Editing a minibinder against an AbrB/MazE/SpoVT family protein

The target is a bacterial AbrB/MazE/SpoVT family DNA-binding domain-containing protein.

Target sequence: METRTARLSVGHSGGTASAGSYNYKVALPTKWIERLGLGVNNREMELALDGDRIIITPRLTAEEFAENAIKHGHSVYKFSFFDGDRLCSVIFADFTEKQVRADNYTENIVKTAFGRNSTPSWEDFREFLKERCIPGSRSGLNEYLETIGADSSDPLDILPITKGRMAEDDQRLIMEKLS

Starting binder: VTREEFKEEIEELAEYGRRRGYTNEWFPRRLKNFFIGYNREQIEEIIEELEEYYEGDPEMLLDLEAVLEVVERIF

In silico complex, binder last:
Amino acid sequence: METRTARLSVGHSGGTASAGSYNYKVALPTKWIERLGLGVNNREMELALDGDRIIITPRLTAEEFAENAIKHGHSVYKFSFFDGDRLCSVIFADFTEKQVRADNYTENIVKTAFGRNSTPSWEDFREFLKERCIPGSRSGLNEYLETIGADSSDPLDILPITKGRMAEDDQRLIMEKLS
Amino acid sequence: VTREEFKEEIEELAEYGRRRGYTNEWFPRRLKNFFIGYNREQIEEIIEELEEYYEGDPEMLLDLEAVLEVVERIF
């Protein structure tokens, strides 16, 4: 573990209209930034407040998230959500750590998995799968499962059979196990 | 997203709610995902503006009132 002391830089933000507003900065060690793969051409980071700590990480794309999870030996699935032939969302789900990342591929966010939610939770993901797999009425669920030949109400058992199709739209969800 | 694009998205969401049934357990979550970053007052203002725009379209007005009812429950 490498450590360094630092001093917070304080500036006055927003001019006179924002009197009393402060702008805080800290210089990050160049060696650490380069080791994280950041630099002049890759400056996007995520900041997380965790108790009394600010955690800084490079901002991973959904594909980089998935690659990293596969590299760690996690169980990773890819879900592609279509409207007709048009790709609307891609979801990468790490079932080992119960984390998910998604990207939208259409401007019509009503057709996307998570709308404007750029940081879907595992619960959001689980509920999305249920929405695509479980009939709107819970009445008759067992008969439905028998009719389609599913082993259980688990979306992972249903998706290979139905591809997430519903009578109410023209969308489908293609599941692919990556690891 | 422009205000006109946002209105079109709300119209499509309202039609989705009508097709699935506004009482289904999935519709509130779709609304939460759609309206991230908006507070209840902002959402109500937009829907009221749409209701004025759709004066004379009773089917759309019913859809918008159903959306508003769910918004008031979850926001």
């Amino acid at each position: 573990m490498e450590t360094r002391t630092a001093r917070l830089s304080v500036g006055h933000s927003g001019g006179t209209a924002s009197a009393g507003s402060y702008n805080y900065k800290v210089a990050l060690p160049t060696k650490w930034i380069e080791r994280l793969g950041l630099g002049v051409n890759n400056r996007e980071m995520e900041l997380a407040l965790d108790g009394d700590r600010i955690i800084i990480t490079p901002r991973l794309t959904a594909e980089e998230f998935a690659e990293n999870a596969i590299k760690h030996g996690h169980s990773v699935y890819k879900f592609s959500f279509f409207d007709g032939d048009r790709l609307c969302s891609v979801i990468f789900a790490d079932f080992t750590e119960k984390q998910v990342r998604a990207d939208n591929y259409t401007e019509n966010i009503v057709k996307t998995a998570f709308g404007r939610n750029s940081t879907p939770s595992w619960e959001d993901f689980r509920e999305f799968l249920k929405e695509r797999c479980i009939p709107g009425s819970r009445s008759g669920l067992n008969e439905y499962l028998e009719t389609i030949g599913a082993d259980s109400s688990d979306p992972l058992d249903i998706l290979p059979i139905t591809k997430g199709r519903m009578a109410e739209d023209d969308q489908r969800l293609i599941m692919e196990k990556l690891s | 997203v422009t205000r006109e694009e946002f209105k079109e998205e709300i119209e499509e969401l309202a039609e989705y709610g009508r097709r699935r049934g506004y009482t289904n357990e999935w519709f509130p979550r779709r609304l939460k995902n759609f309206f991230i970053g908006y507070n209840r007052e902002q959402i109500e203002e937009i829907i009221e503006e749409l209701e004025e725009y759709y004066e004379g379209d009773p089917e759309m007005l019913l859809d918008l009132e159903a959306v508003l009812e769910v918004v008031e429950r979850i926001f």

All structures and binding outcomes here are computed predictions, with no experimental measurement behind them.

1. What happens when the binder has arginine in place of Glu8 and lysine in place of both Asn24 and Arg30? Of these, only Arg30 touches the target steadily, bonding to the Val110 backbone and pairing with Glu131. Predicted binding is improved, and this mutant becomes the working design. Lys30 keeps the salt bridge, while loop residue Lys24 reaches the backbone of target Gly136. That added contact may help, though no edit is tested alone.

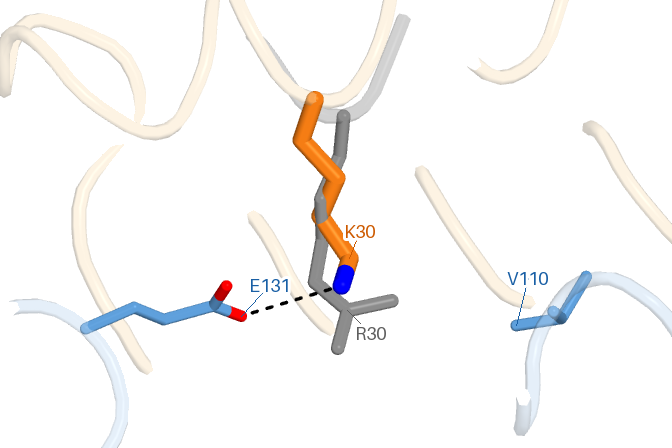
Lysine in place of Arg30 near target Val110 and Glu131, with the old side chain gray, the new one orange and target residues blue. These views use one predicted model apiece and draw its polar contacts as dashes; some don't hold up in repeat predictions, and the text doesn't count them.

2. How does the binder fare with aspartate in place of Glu9, alanine in place of Glu12 and leucine in place of Ile36? Both first-helix glutamates lie against target Val110, and Glu9 also touches Ile109 and pairs with Arg116. Ile36, in a loop, rests on target Arg116 and Asn117. Predicted binding is sharply reduced. No reliable pose emerges, leaving the responsible edit unclear.

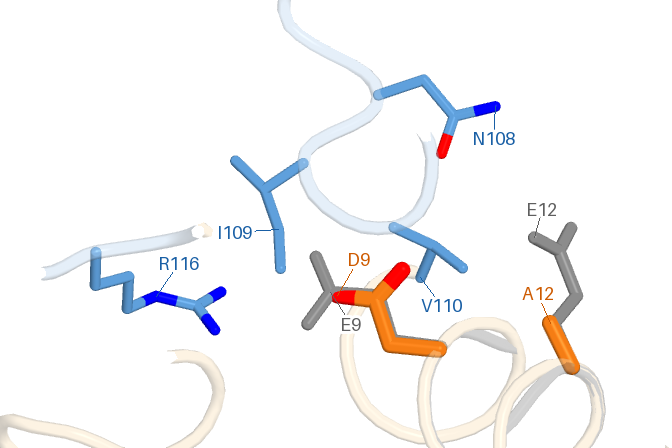
Aspartate in place of Glu9 and alanine in place of Glu12, laid onto the earlier pose near target Ile109, Val110 and Arg116.

3. What about aspartate in place of Glu12 and glutamate in place of Asn33? Glu12 touches target Val110, while second-helix Asn33 hydrogen-bonds to target Asn117, Asp124 and the Arg116 backbone. The mutant comes out far behind in the prediction. The binder shifts, and although Asp12 bonds to target Asn108, Glu33 keeps only the backbone hydrogen bond. Glutamate lacks asparagine's side-chain donor and may be repelled by Asp124.

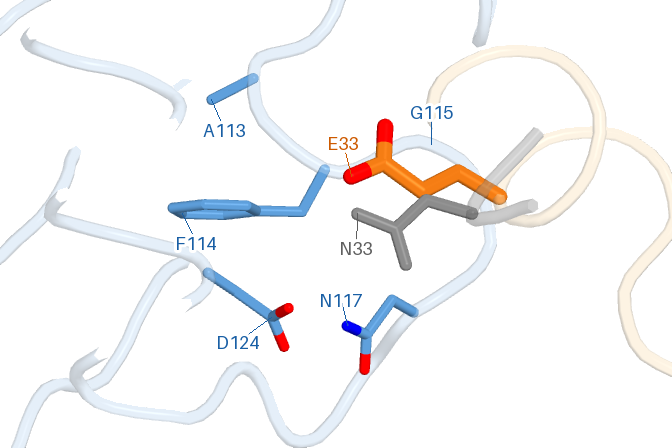
Glutamate in place of Asn33 near target Phe114, Asn117 and Asp124.

4. What do tyrosine in place of Glu9 and tryptophan in place of Tyr38 do? Glu9 touches target Ile109 and Val110 and pairs with Arg116, which loop residue Tyr38 also contacts. The edits are predicted to impair binding severely. In a shifted pose, Tyr9 turns to target Glu107 and Asn108, and Trp38 has no lasting contact. Losing both links to Arg116 is a plausible cause.

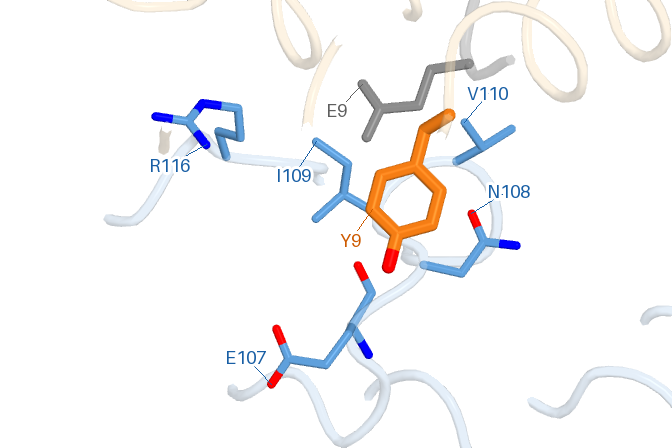
Tyrosine in place of Glu9 near target Glu107, Asn108 and Arg116.

5. What follows from histidine in place of Arg20 and serine in place of Trp26? First-helix Arg20 bonds to the target backbone at Glu131 and Ile134 and touches Met166 and Glu168, while second-helix Trp26 lies against Glu131. The pair is predicted to be beneficial and joins the working design. His20 retains Met166 and Glu168 and adds a hydrogen bond to target Asp169, and Ser26 still touches Glu131. The pose shifts, perhaps because smaller side chains let the helices settle differently.

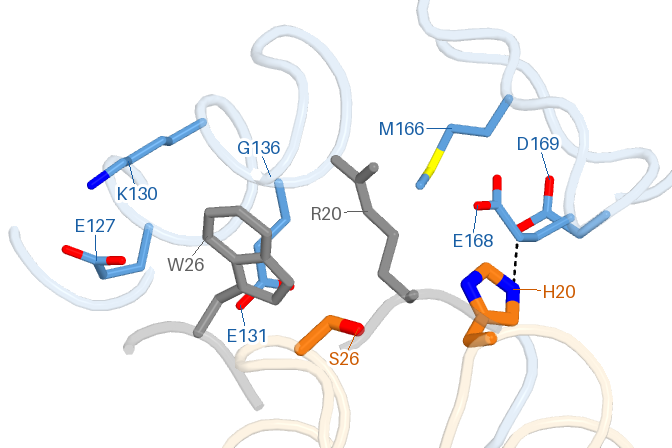
Histidine in place of Arg20 and serine in place of Trp26 near target Glu131, Met166, Glu168 and Asp169.

6. What is the effect of aspartate in place of Glu9 and arginine in place of Lys32? Glu9 now touches target Ile109 and pairs with Arg116, whereas Lys32 has no steady partner. Predicted binding is improved, and both edits enter the working design. Asp9 keeps the salt bridge, Arg32 stays clear, and binder Arg8 gains a salt bridge to target Glu107. The shorter acid may position the first helix better, although its contribution is not isolated.

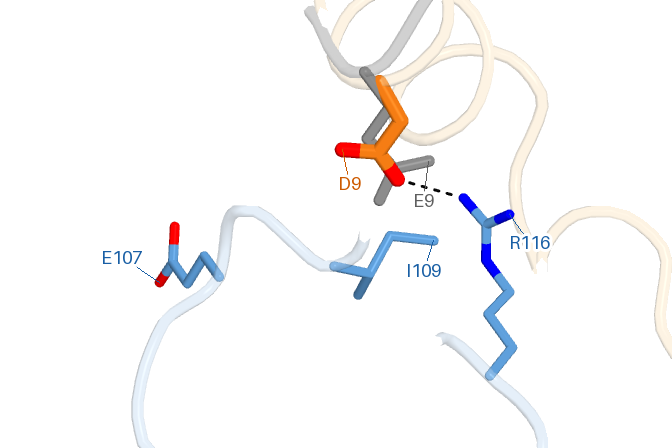
Aspartate in place of Glu9 near target Glu107, Ile109 and Arg116.

7. What comes of arginine in place of Lys30, leucine in place of Ile36 and isoleucine in place of Tyr38? Lys30 now bonds to the target backbone at Val110 and Thr112, Ile36 rests on target Arg116 and Asn117, and Tyr38 has no steady contact. The combination is predicted to be very harmful. With no trustworthy pose, contacts cannot explain why.

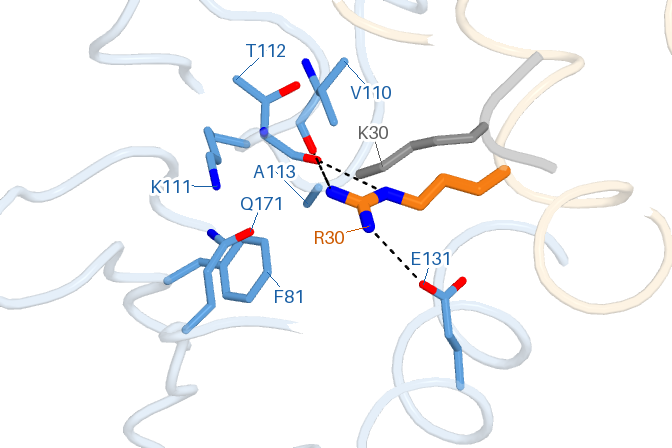
Arginine in place of Lys30 near target Val110, Thr112 and Glu131.

8. How does the second helix respond to valine in place of Phe34 and leucine in place of Phe35? Phe34 covers target Ile109 and Val110 and bonds through its backbone to Arg116, while Phe35 makes no steady target contact. Predicted binding is essentially unchanged, so the working design stays. Val34 preserves all of these contacts, suggesting that a smaller hydrophobic group can serve here. Binder Arg8 loses its salt bridge at little apparent cost.

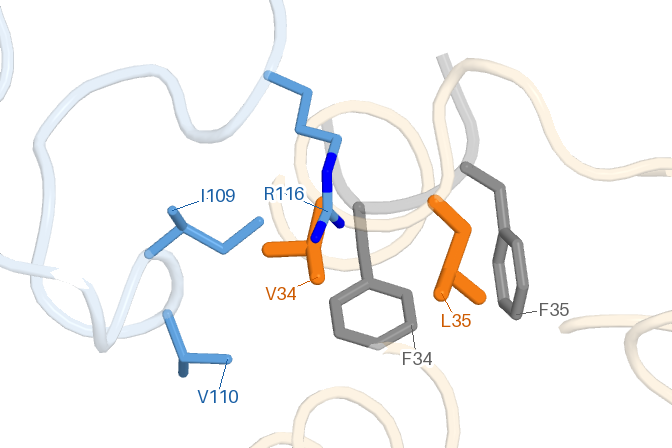
Valine in place of Phe34 and leucine in place of Phe35 near target Ile109, Val110 and Arg116.

9. And with alanine in place of Glu12 alongside valine in place of Phe34? Glu12 bonds to target Asn108 and shares Val110 with Phe34, which also contacts Ile109 and Arg116. This mutant falls far behind in the prediction. Ala12 touches only Val110, and Val34 only Ile109. Shrinking both side chains probably leaves this patch poorly covered, besides removing the bond to Asn108.

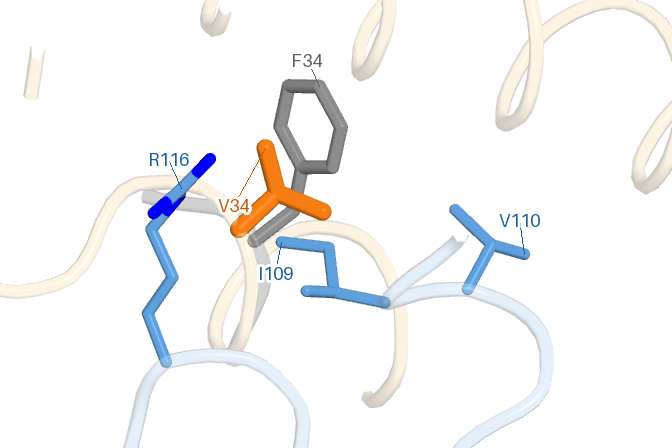
Valine in place of Phe34 near target Ile109, Val110 and Arg116.

10. What if glycine in place of Thr23 accompanies valine in place of Phe34? Thr23 sits in the loop between the first two helices without a steady target contact, while Phe34 meets target Ile109, Val110 and Arg116. The edits are predicted to be strongly deleterious. Val34 loses Val110, which it kept when paired with Leu35. Glycine may also loosen the loop, but the contacts do not settle the cause.

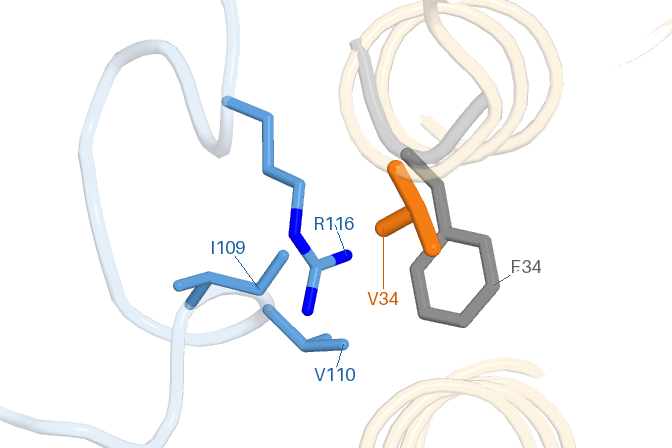
Valine in place of Phe34 beside target Ile109, Val110 and Arg116.

11. How do arginine in place of Lys30 and leucine in place of Ile36 behave with Tyr38 retained? Lys30 holds the target backbone at Val110 and Thr112, and Ile36 touches target Arg116 and Asn117. Predicted binding is greatly reduced, again without a dependable pose. The loss in mutant 7 therefore did not require the edit at position 38.

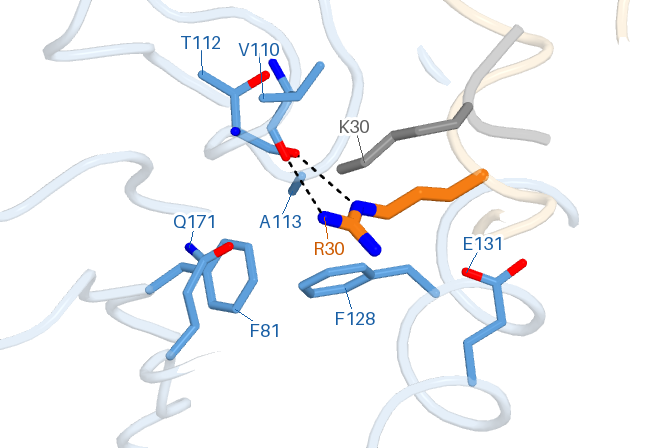
Arginine in place of Lys30 near target Val110, Thr112 and Phe128.

12. What does leucine in place of Tyr54 do together with arginine in place of Lys30 and leucine in place of Ile36? Third-helix Tyr54 has no steady target contact, while the other two hold the target's Val110–Asn117 stretch. The mutant is predicted to bind far more weakly. In a shifted pose, Arg30 pairs with target Glu131 but approaches the like-charged Arg132. Leu36 loses target Arg116 and His20 loses target Met166 and Asp169, which probably outweighs the gains.

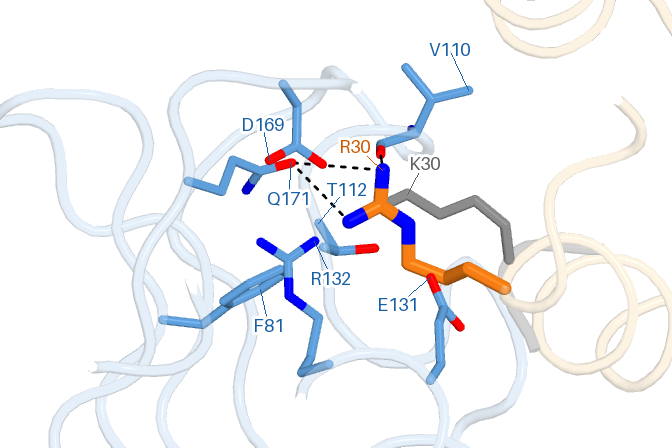
Arginine in place of Lys30 near target Glu131, Arg132 and Gln171, with the old binder laid onto the new pose.

13. What results from arginine in place of Lys30 with valine in place of Phe34? Both original residues contact target Val110, with Lys30 also reaching Thr112 and Phe34 reaching Ile109 and Arg116. The pair is predicted to impair binding. The binder shifts, and Val34 keeps only Ile109. Arg30 pairs with target Asp169 near Arg132, while His20 loses its bond to Asp169, so the new salt bridge seems to come at an existing contact's expense.

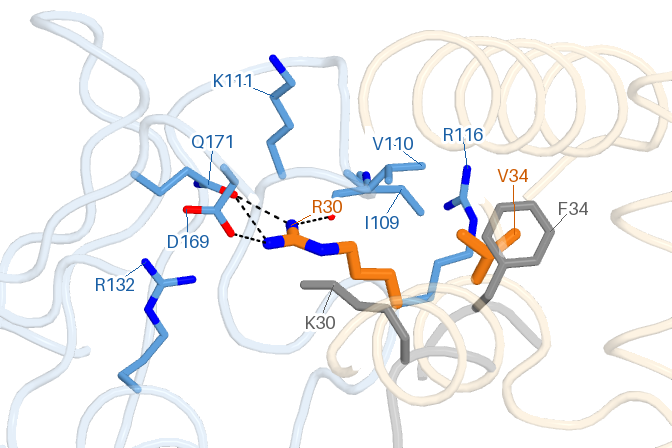
Arginine in place of Lys30 and valine in place of Phe34 near target Ile109, Val110, Arg132 and Asp169.

14. What about phenylalanine in place of Leu13, methionine in place of Lys24 and leucine in place of Asn33? Leu13 only grazes target Val110, Lys24 pairs with target Glu168, and Asn33 meets target Phe114 and the Arg116 backbone. Predicted binding drops steeply, and no convincing pose forms. Methionine cannot keep the salt bridge and phenylalanine may crowd the interface, but neither explanation is isolated.

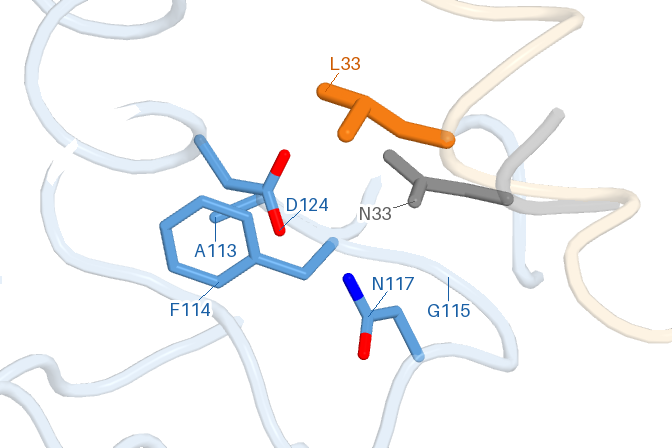
Leucine in place of Asn33 near target Phe114, Asn117 and Asp124.

15. With Ile36 retained, how do arginine in place of Lys30 and isoleucine in place of Tyr38 fare? Only Lys30 has steady target contacts, at the Val110 and Thr112 backbone. The mutant comes out far behind in the prediction. Arg30 turns to target Ala113, Phe128 and Glu131, and in the shifted pose Glu12 loses target Asn108. Binder Arg19 also nears target Lys111. The bulkier arginine may fit poorly where lysine sat.

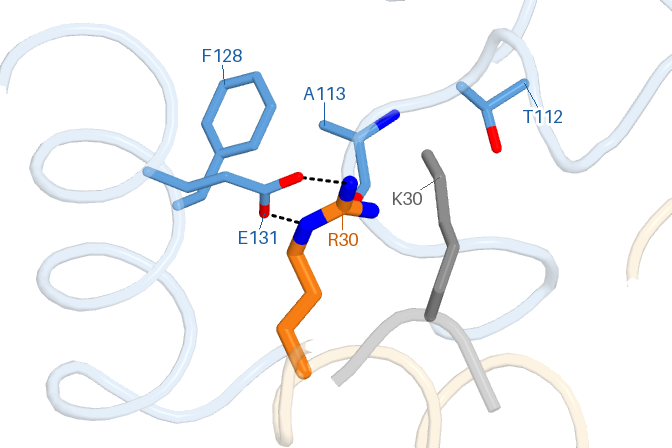
Arginine in place of Lys30 near target Ala113, Phe128 and Glu131, with the old binder laid onto the new pose.

16. What happens with arginine in place of Lys30 and glutamate in place of Gln42? Lys30 bonds to target Val110 and Thr112, while third-helix Gln42 makes no steady contact. The edits are predicted to be very harmful. The pose shifts and Arg30 pairs with target Glu131, while binder Arg29 loses that pairing and Lys24 loses target Glu168. Arginine at 30 is never tested alone, but its repeated poor showing suggests it disrupts the neighboring contacts.

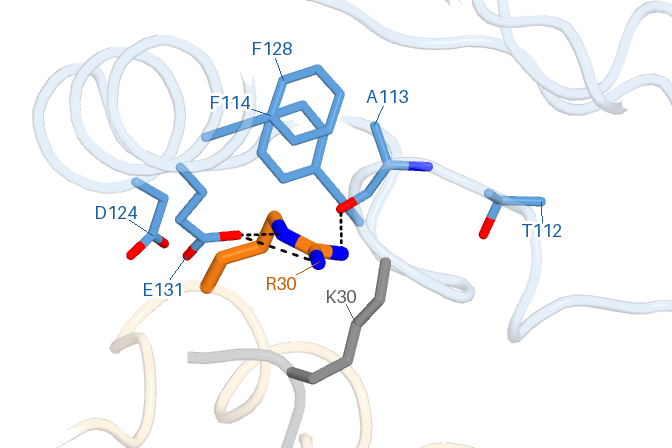
Arginine in place of Lys30 near target Thr112, Phe128 and Glu131, with the old binder laid onto the new pose.

Mutant 6 is the best design overall, with a confidently modelled interface and predicted binding far better than at the start. It carries Arg8, Asp9, His20, Lys24, Ser26, Lys30 and Arg32.

Final binder: VTREEFKRDIEELAEYGRRHGYTKESFPRKLRNFFIGYNREQIEEIIEELEEYYEGDPEMLLDLEAVLEVVERIF

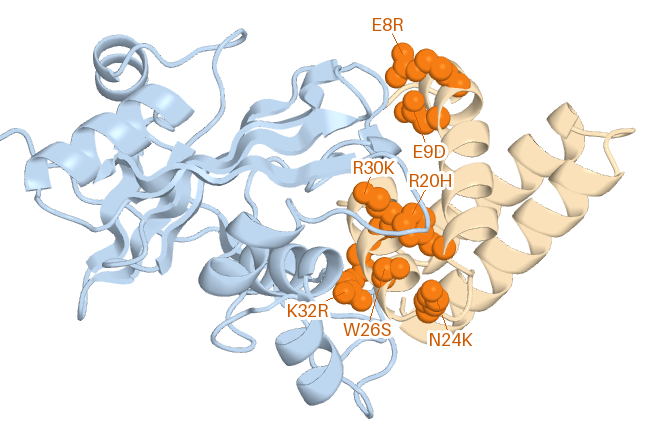
The final complex, with the target pale blue, the binder pale orange and side chains that differ from the start as orange spheres.

The predictions favor hydrophobic cover for target Ile109 and Val110, most dependably from Phe34, surrounded by matched polar groups. These are an acid at binder position 9 for target Arg116, Glu12 for target Asn108, and lysine at 30 for the target backbone at Val110 and Thr112. Asn33 and Ile36 lie along the target's Phe114–Asn117 loop. The target's acidic side is met by Tyr16 and Arg29 at Glu131, His20 at Asp169 and Lys24 at Glu168, with a small serine sufficing at 26.

Judging from edits made in combination, the predictions disfavor restoring arginine at 30, shortening Glu12, placing tyrosine at 9 or leucine at 36, and replacing Asn33 with glutamate or leucine. Valine at 34 is tolerated only in the mutant that also has Leu35.